# Side-chain replacements in a minibinder against an AraC family regulator

The target is an AraC family transcriptional regulator from Pseudomonadota, and the sequence used may represent a single domain. Its site combines strand residues with neighbouring loops and a short stretch of helix.

Target sequence: MVTVVPEVFPCEQDRTQFQHFAELPGIELYQAHISRYAFEPHIHEAFGIGTIESGAQRFRYRGTNYVAPVHSLVMINPDELHTGESACAEGWRYRMIYIDPAEMDRLTGDRNWWFSDALRTDARLAQPFSHALAQMWQAQSALERQGALLDLLEWLRPLA

Starting binder, 64 residues: HRFRILDWIAEVDRDRESGSYTVRLFRGDEKWVMVVETPAVLERLLRNTGMDELIPYFREFFAQ

All structures and changes in binding described here are computed, and none has been confirmed by measurement.

Strand 4 of the binder pairs through its backbone with target N65 and V67 and extends to target L119 and T121. The loop after it meets target H71, while binder helix 1 lies across target V67, P69, A87 and C88. Binder E17, S18 and S20 reach target R124, D122 and T121, respectively. Each candidate is made from the running best and compared with it, beginning with the starting binder.

## Helix 1 and the target loops

The predicted affinity conferred by L45->I trails that of the running best. Binder L45, in helix 1, rests against target V67 and P69, whereas the isoleucine candidate has no reliable pose. Isoleucine is equally hydrophobic but branches nearer the backbone, which may suit both the helix and this surface less well. L45 stays.

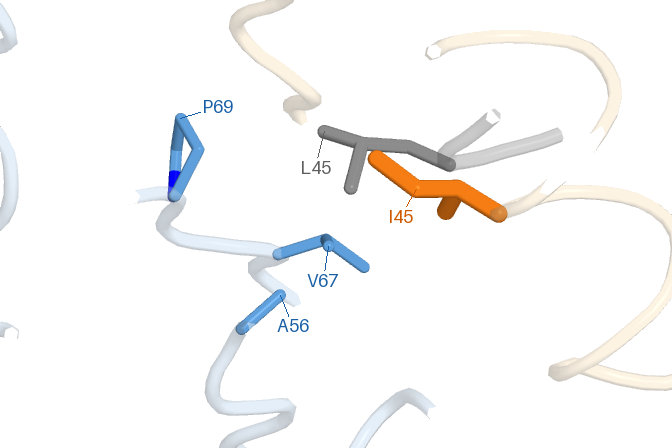
Binder L45->I beside target A56, V67 and P69, with the old side chain in gray, the new one in orange and target residues in blue. Only one of the repeated predictions is pictured each time, with dashes for its possible hydrogen bonds; the discussion ignores those that don't recur across predictions.

Incorporating N48->Y is predicted to boost affinity. Binder N48, further along the helix, touches target A87 and C88 and hydrogen bonds to the A87 backbone. Tyrosine gives up that bond, keeps both packing partners and also reaches target A56. Wider coverage of these small, largely nonpolar residues plausibly outweighs the lost bond. Y48 is carried forward.

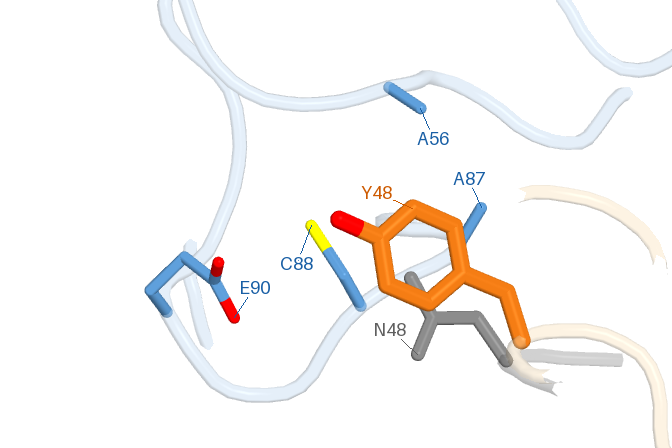
Binder N48->Y with target A56, A87, C88 and E90.

Given L45->M, the expected binding is diminished. Methionine preserves the leucine's contacts with target V67 and P69 and adds A56, so the contacts alone do not explain the decline. One possibility is that the more flexible side chain costs more to hold in place. L45 is retained.

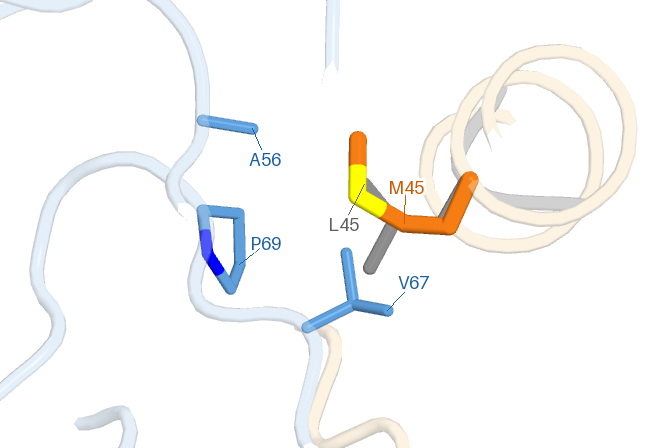
Binder L45->M with target A56, V67 and P69.

For Y48->L, the prediction is essentially no change from the running best. Leucine still packs against target C88 and loses A56 and A87, while its backbone gains a hydrogen bond to target R58. These differences may offset one another, and an aromatic ring appears not to be essential. With no clear gain, Y48 stays.

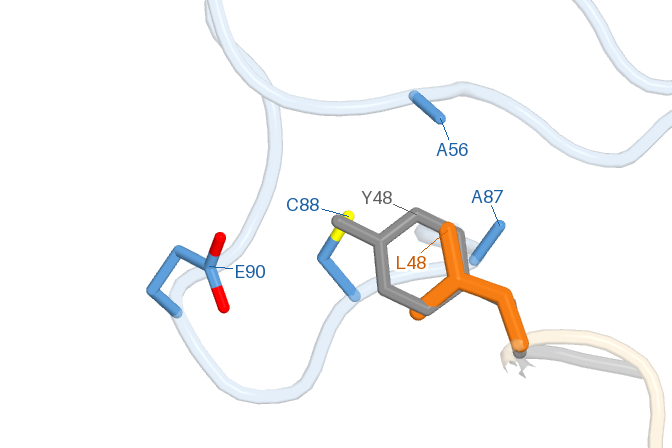
Binder Y48->L with target A56, A87, C88 and E90.

## Strand 4 and the adjoining loop

The pair V35->L + E37->R greatly underperforms the running best in predicted binding. Binder V35, in strand 4, packs against target L119 and T121 and forms a backbone hydrogen bond to T121. Binder E37, in the following loop, both rests on and hydrogen bonds to target H71. The candidate cannot be placed with confidence, and this comparison does not separate the change of shape from the reversal of charge. Neither is kept.

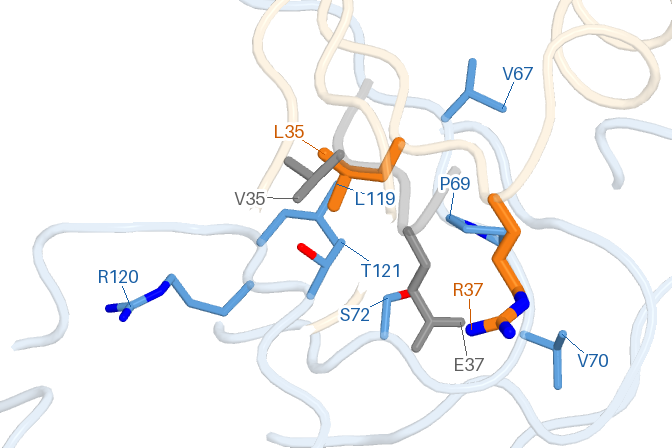
Binder V35->L + E37->R with target residues including P69, V70, L119 and T121.

The computed affinity conferred by E37->R alone falls far below that of the running best. No dependable pose emerges, so this replacement is sufficient for a large loss. Glutamate can accept a hydrogen bond from target H71, whereas arginine is a longer, positively charged donor and is probably a poor partner for the histidine here. E37 stays.

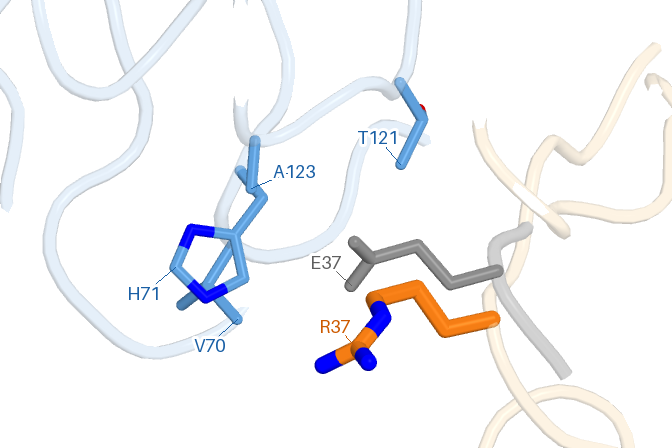
Binder E37->R with target V70, H71, T121 and A123.

Incorporating Y48->K in helix 1 is expected to reduce affinity sharply. The tyrosine covers target A56, A87 and C88, while the lysine candidate has no settled placement. Since leucine is tolerated, loss of the ring is an unlikely explanation by itself. A charge on this largely nonpolar patch, with target R58 nearby, is the more plausible difficulty. Y48 is retained.

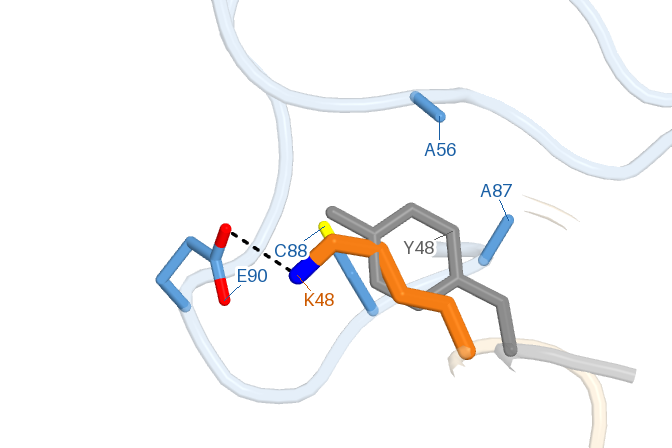
Binder Y48->K with target A56, A87, C88 and E90.

Given V35->L + L45->E, the expected binding is greatly diminished. Neither the strand's contacts with target L119 and T121 nor the helix's with V67 and P69 can be followed, because the pose is uncertain. Burying a carboxylate against valine and proline should be costly, but the leucine at position 35 may also contribute. Both replacements are discarded.

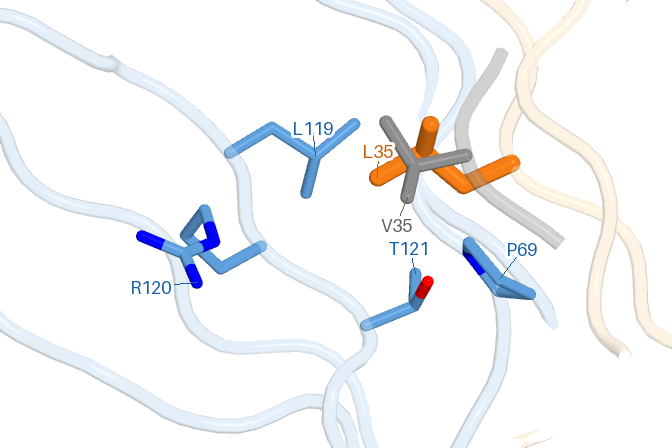
The V35->L part of the binder pair, with target P69, L119, R120 and T121.

For K31->S + E37->T, the prediction is a large regression from the running best. Binder K31, in strand 4, lies against target T64 and bonds to N65 through its backbone. Serine could in principle keep those bonds but offers less packing surface, and threonine may be too short to reach target H71. No reliable complex is obtained, and the two effects cannot be separated. Neither is adopted.

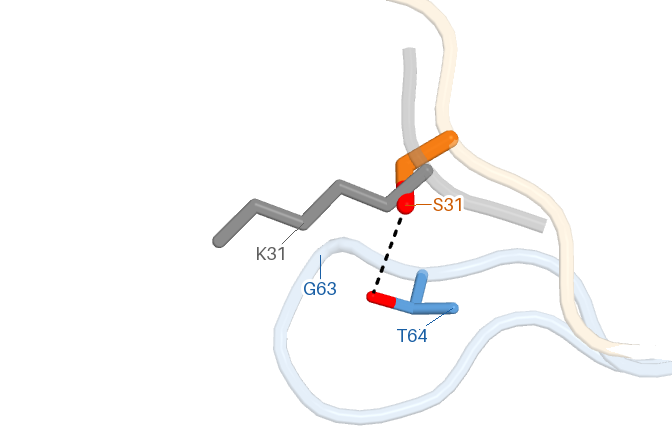
The K31->S part of the binder pair, with target G63 and T64.

The replacement V35->N underperforms the running best by a wide predicted margin. The candidate lacks a convincing pose. Asparagine puts a polar amide where valine meets target L119 and T121, and it is also less inclined to form a strand. Either property could undermine this part of the interface, so V35 stays.

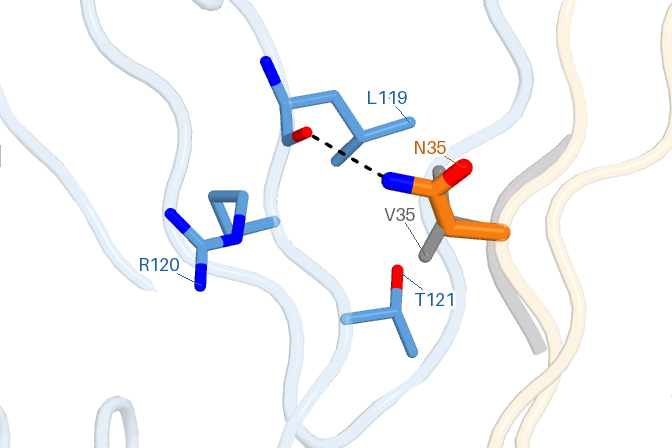
Binder V35->N with target L119, R120 and T121.

The modelled affinity conferred by M34->R trails that of the running best by far. Binder M34 packs against target V67 from within strand 4, and with arginine the binder's placement becomes uncertain. A charged group probably fits poorly at this hydrophobic contact, which binder W32 and L45 also share. M34 is retained.

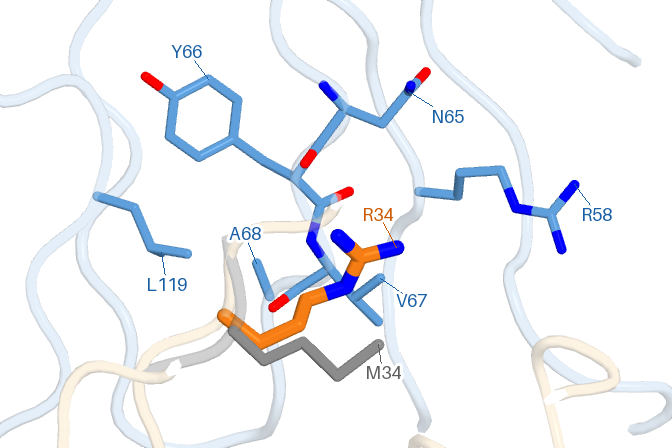
Binder M34->R, laid onto the earlier design's pose, with target residues including R58, N65, Y66 and V67.

Incorporating E37->K is predicted to reduce affinity severely. Like arginine, lysine yields no trustworthy pose and cannot accept a hydrogen bond from target H71. The two results suggest that a positive side chain is unsuitable, although they do not distinguish the added charge from the loss of the glutamate. E37 stays.

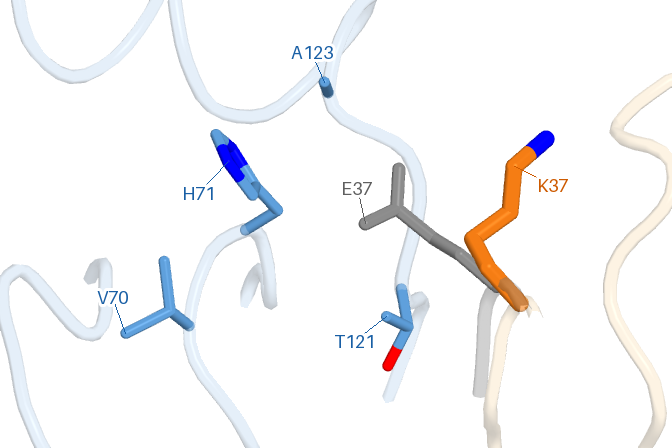
Binder E37->K with target V70, H71, T121 and A123.

Given K31->G + E37->L, the expected binding is much diminished. Glycine removes the side chain that meets target T64 and may loosen the strand pairing at N65, while leucine has no polar group to offer target H71. The pose is unresolved and either change could be responsible. Both are dropped.

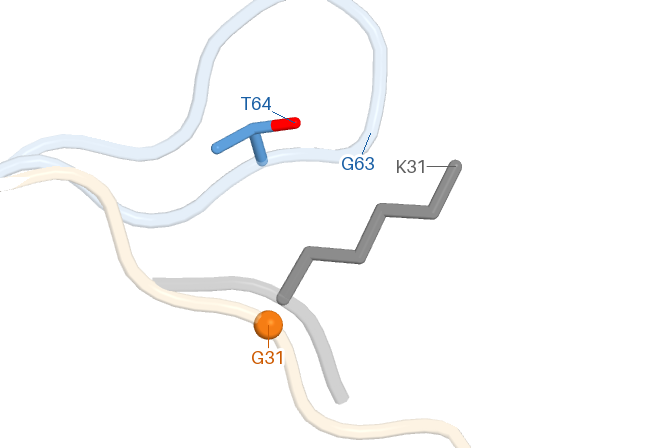
The K31->G part of the binder pair, with target G63 and T64.

## The strand contacts and the flanking helix

For S20->T + L45->M, the prediction is a steep regression from the running best. Binder S20, in strand 3, hydrogen bonds to the backbone of target T121. Threonine keeps a hydroxyl but adds a methyl group, and the candidate has no dependable pose. L45->M alone gives a smaller predicted loss, which suggests that threonine adds to the cost, at least in this combination. Neither is kept.

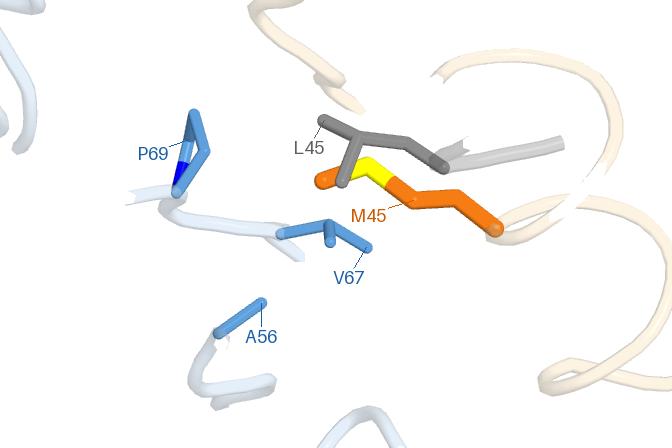
The L45->M part of the binder pair, with target A56, V67 and P69.

The replacement W32->Y is predicted to underperform the running best. Binder W32, in strand 4, spans target R58, N65 and V67, whereas tyrosine retains only N65. Binder T49 gains a contact with target V67, apparently without making up the difference. The broad indole ring seems better able to bridge this surface, and W32 stays.

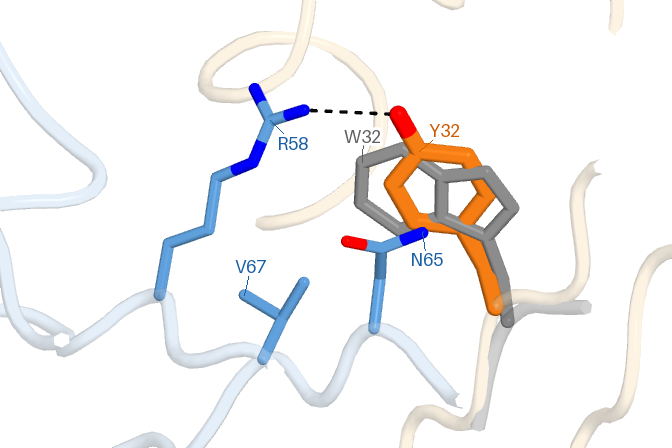
Binder W32->Y with target R58, N65 and V67.

The computed affinity conferred by V35->Y lies well below that of the running best, by a large margin. No reliable placement is found. The ring may be too bulky for the space valine occupies against target L119 and T121, and could displace the backbone bond to T121. V35 is retained.

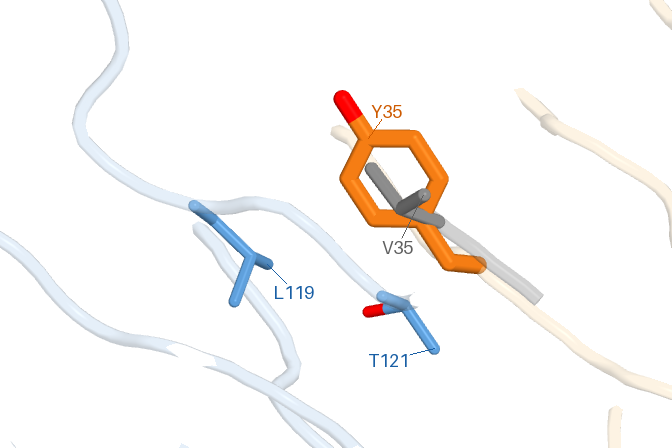
Binder V35->Y with target L119 and T121.

Incorporating V33->M + V35->L is expected to reduce affinity greatly. Binder V33 packs against target T64 and Y66, and its backbone pairs with N65 and V67. Both replacements remove a β-branched residue, a type that favors strands, which may account for the uncertain pose. V35->L is never examined alone, so its share remains unknown. Both are discarded.

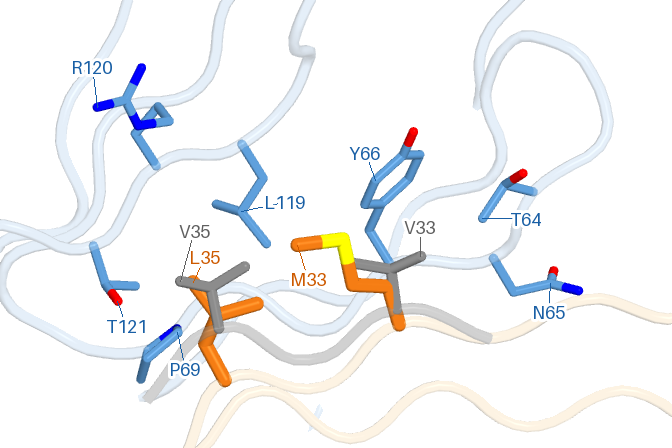
Binder V33->M + V35->L with target residues including T64, N65, Y66, L119 and T121.

Given V35->I, the expected binding is improved. Isoleucine makes the same contacts as valine, packing against target L119 and T121 and keeping the backbone bond to T121. With no new partner, the gain may come from one extra carbon filling the space more fully. Unlike leucine, asparagine and tyrosine, isoleucine also preserves the β-branch. I35 is carried forward.

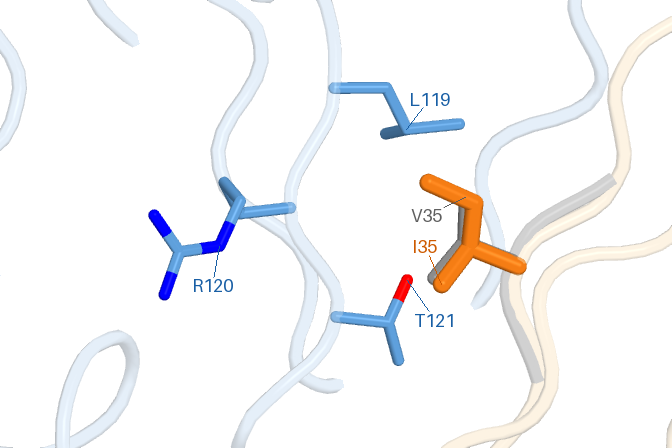
Binder V35->I with target L119, R120 and T121.

For F26->Y + T49->V, the prediction is an improvement on the running best. Binder position 26, in strand 3, has no persistent target contact with either ring. Position 49, in helix 1, only grazes target R58 and V67 both before and after. The contacts therefore leave the gain unexplained, and neither replacement can be credited individually. Both are carried forward.

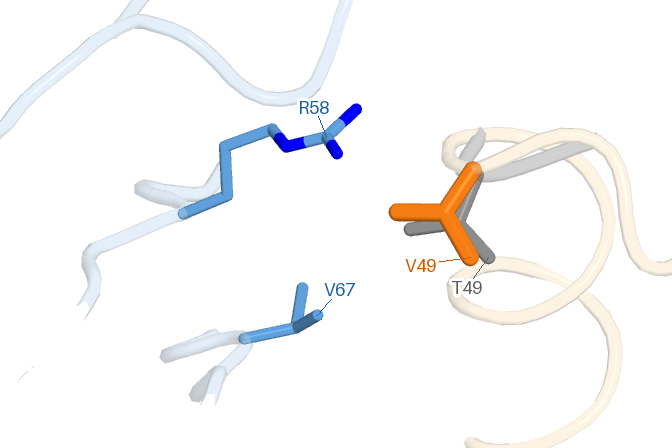
The T49->V part of the binder pair, with target R58 and V67.

## The complete interface

The best design overall carries F26->Y + V35->I + N48->Y + T49->V. Its predicted binding is far better than that of the starting binder, and its interface is modelled with confidence.

Final binder: HRFRILDWIAEVDRDRESGSYTVRLYRGDEKWVMIVETPAVLERLLRYVGMDELIPYFREFFAQ

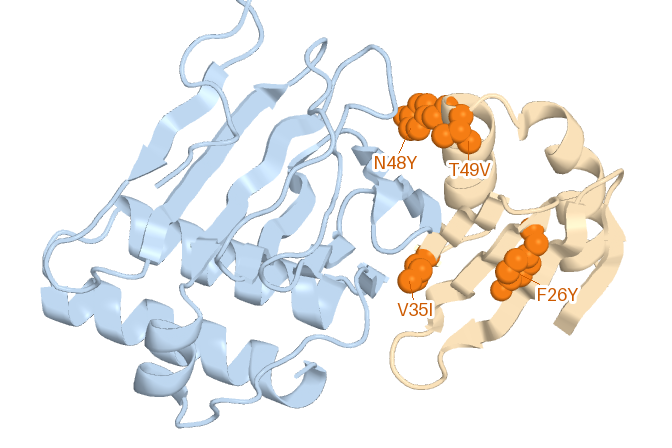
The whole final complex, with the target in pale blue, the binder in pale orange and the side chains that differ from the start as orange spheres.

The predictions favor a binder strand, positions 31 to 35, whose backbone bonds to target N65, V67 and T121. Along it, they favor tryptophan over tyrosine at 32 to span target R58, N65 and V67, methionine over arginine at 34, and a compact β-branched hydrophobe at 35, preferably isoleucine, against target L119 and T121. Binder S20, K31 and V33 are reasonable to keep, although they are replaced only in pairs, and the contacts of binder E17, S18 and V41 are untested.

Beyond the strand, the predictions favor glutamate at binder position 37 for target H71, leucine at 45 against target V67 and P69, and a sizeable uncharged side chain, tyrosine or leucine, at 48 beside target C88. Binder Y26 and V49 are supported only together. The replacements to avoid on predicted grounds are positive charges at 34, 37 or 48, a polar amide or bulky ring at 35, and even the conservative exchange of leucine for isoleucine or methionine at 45.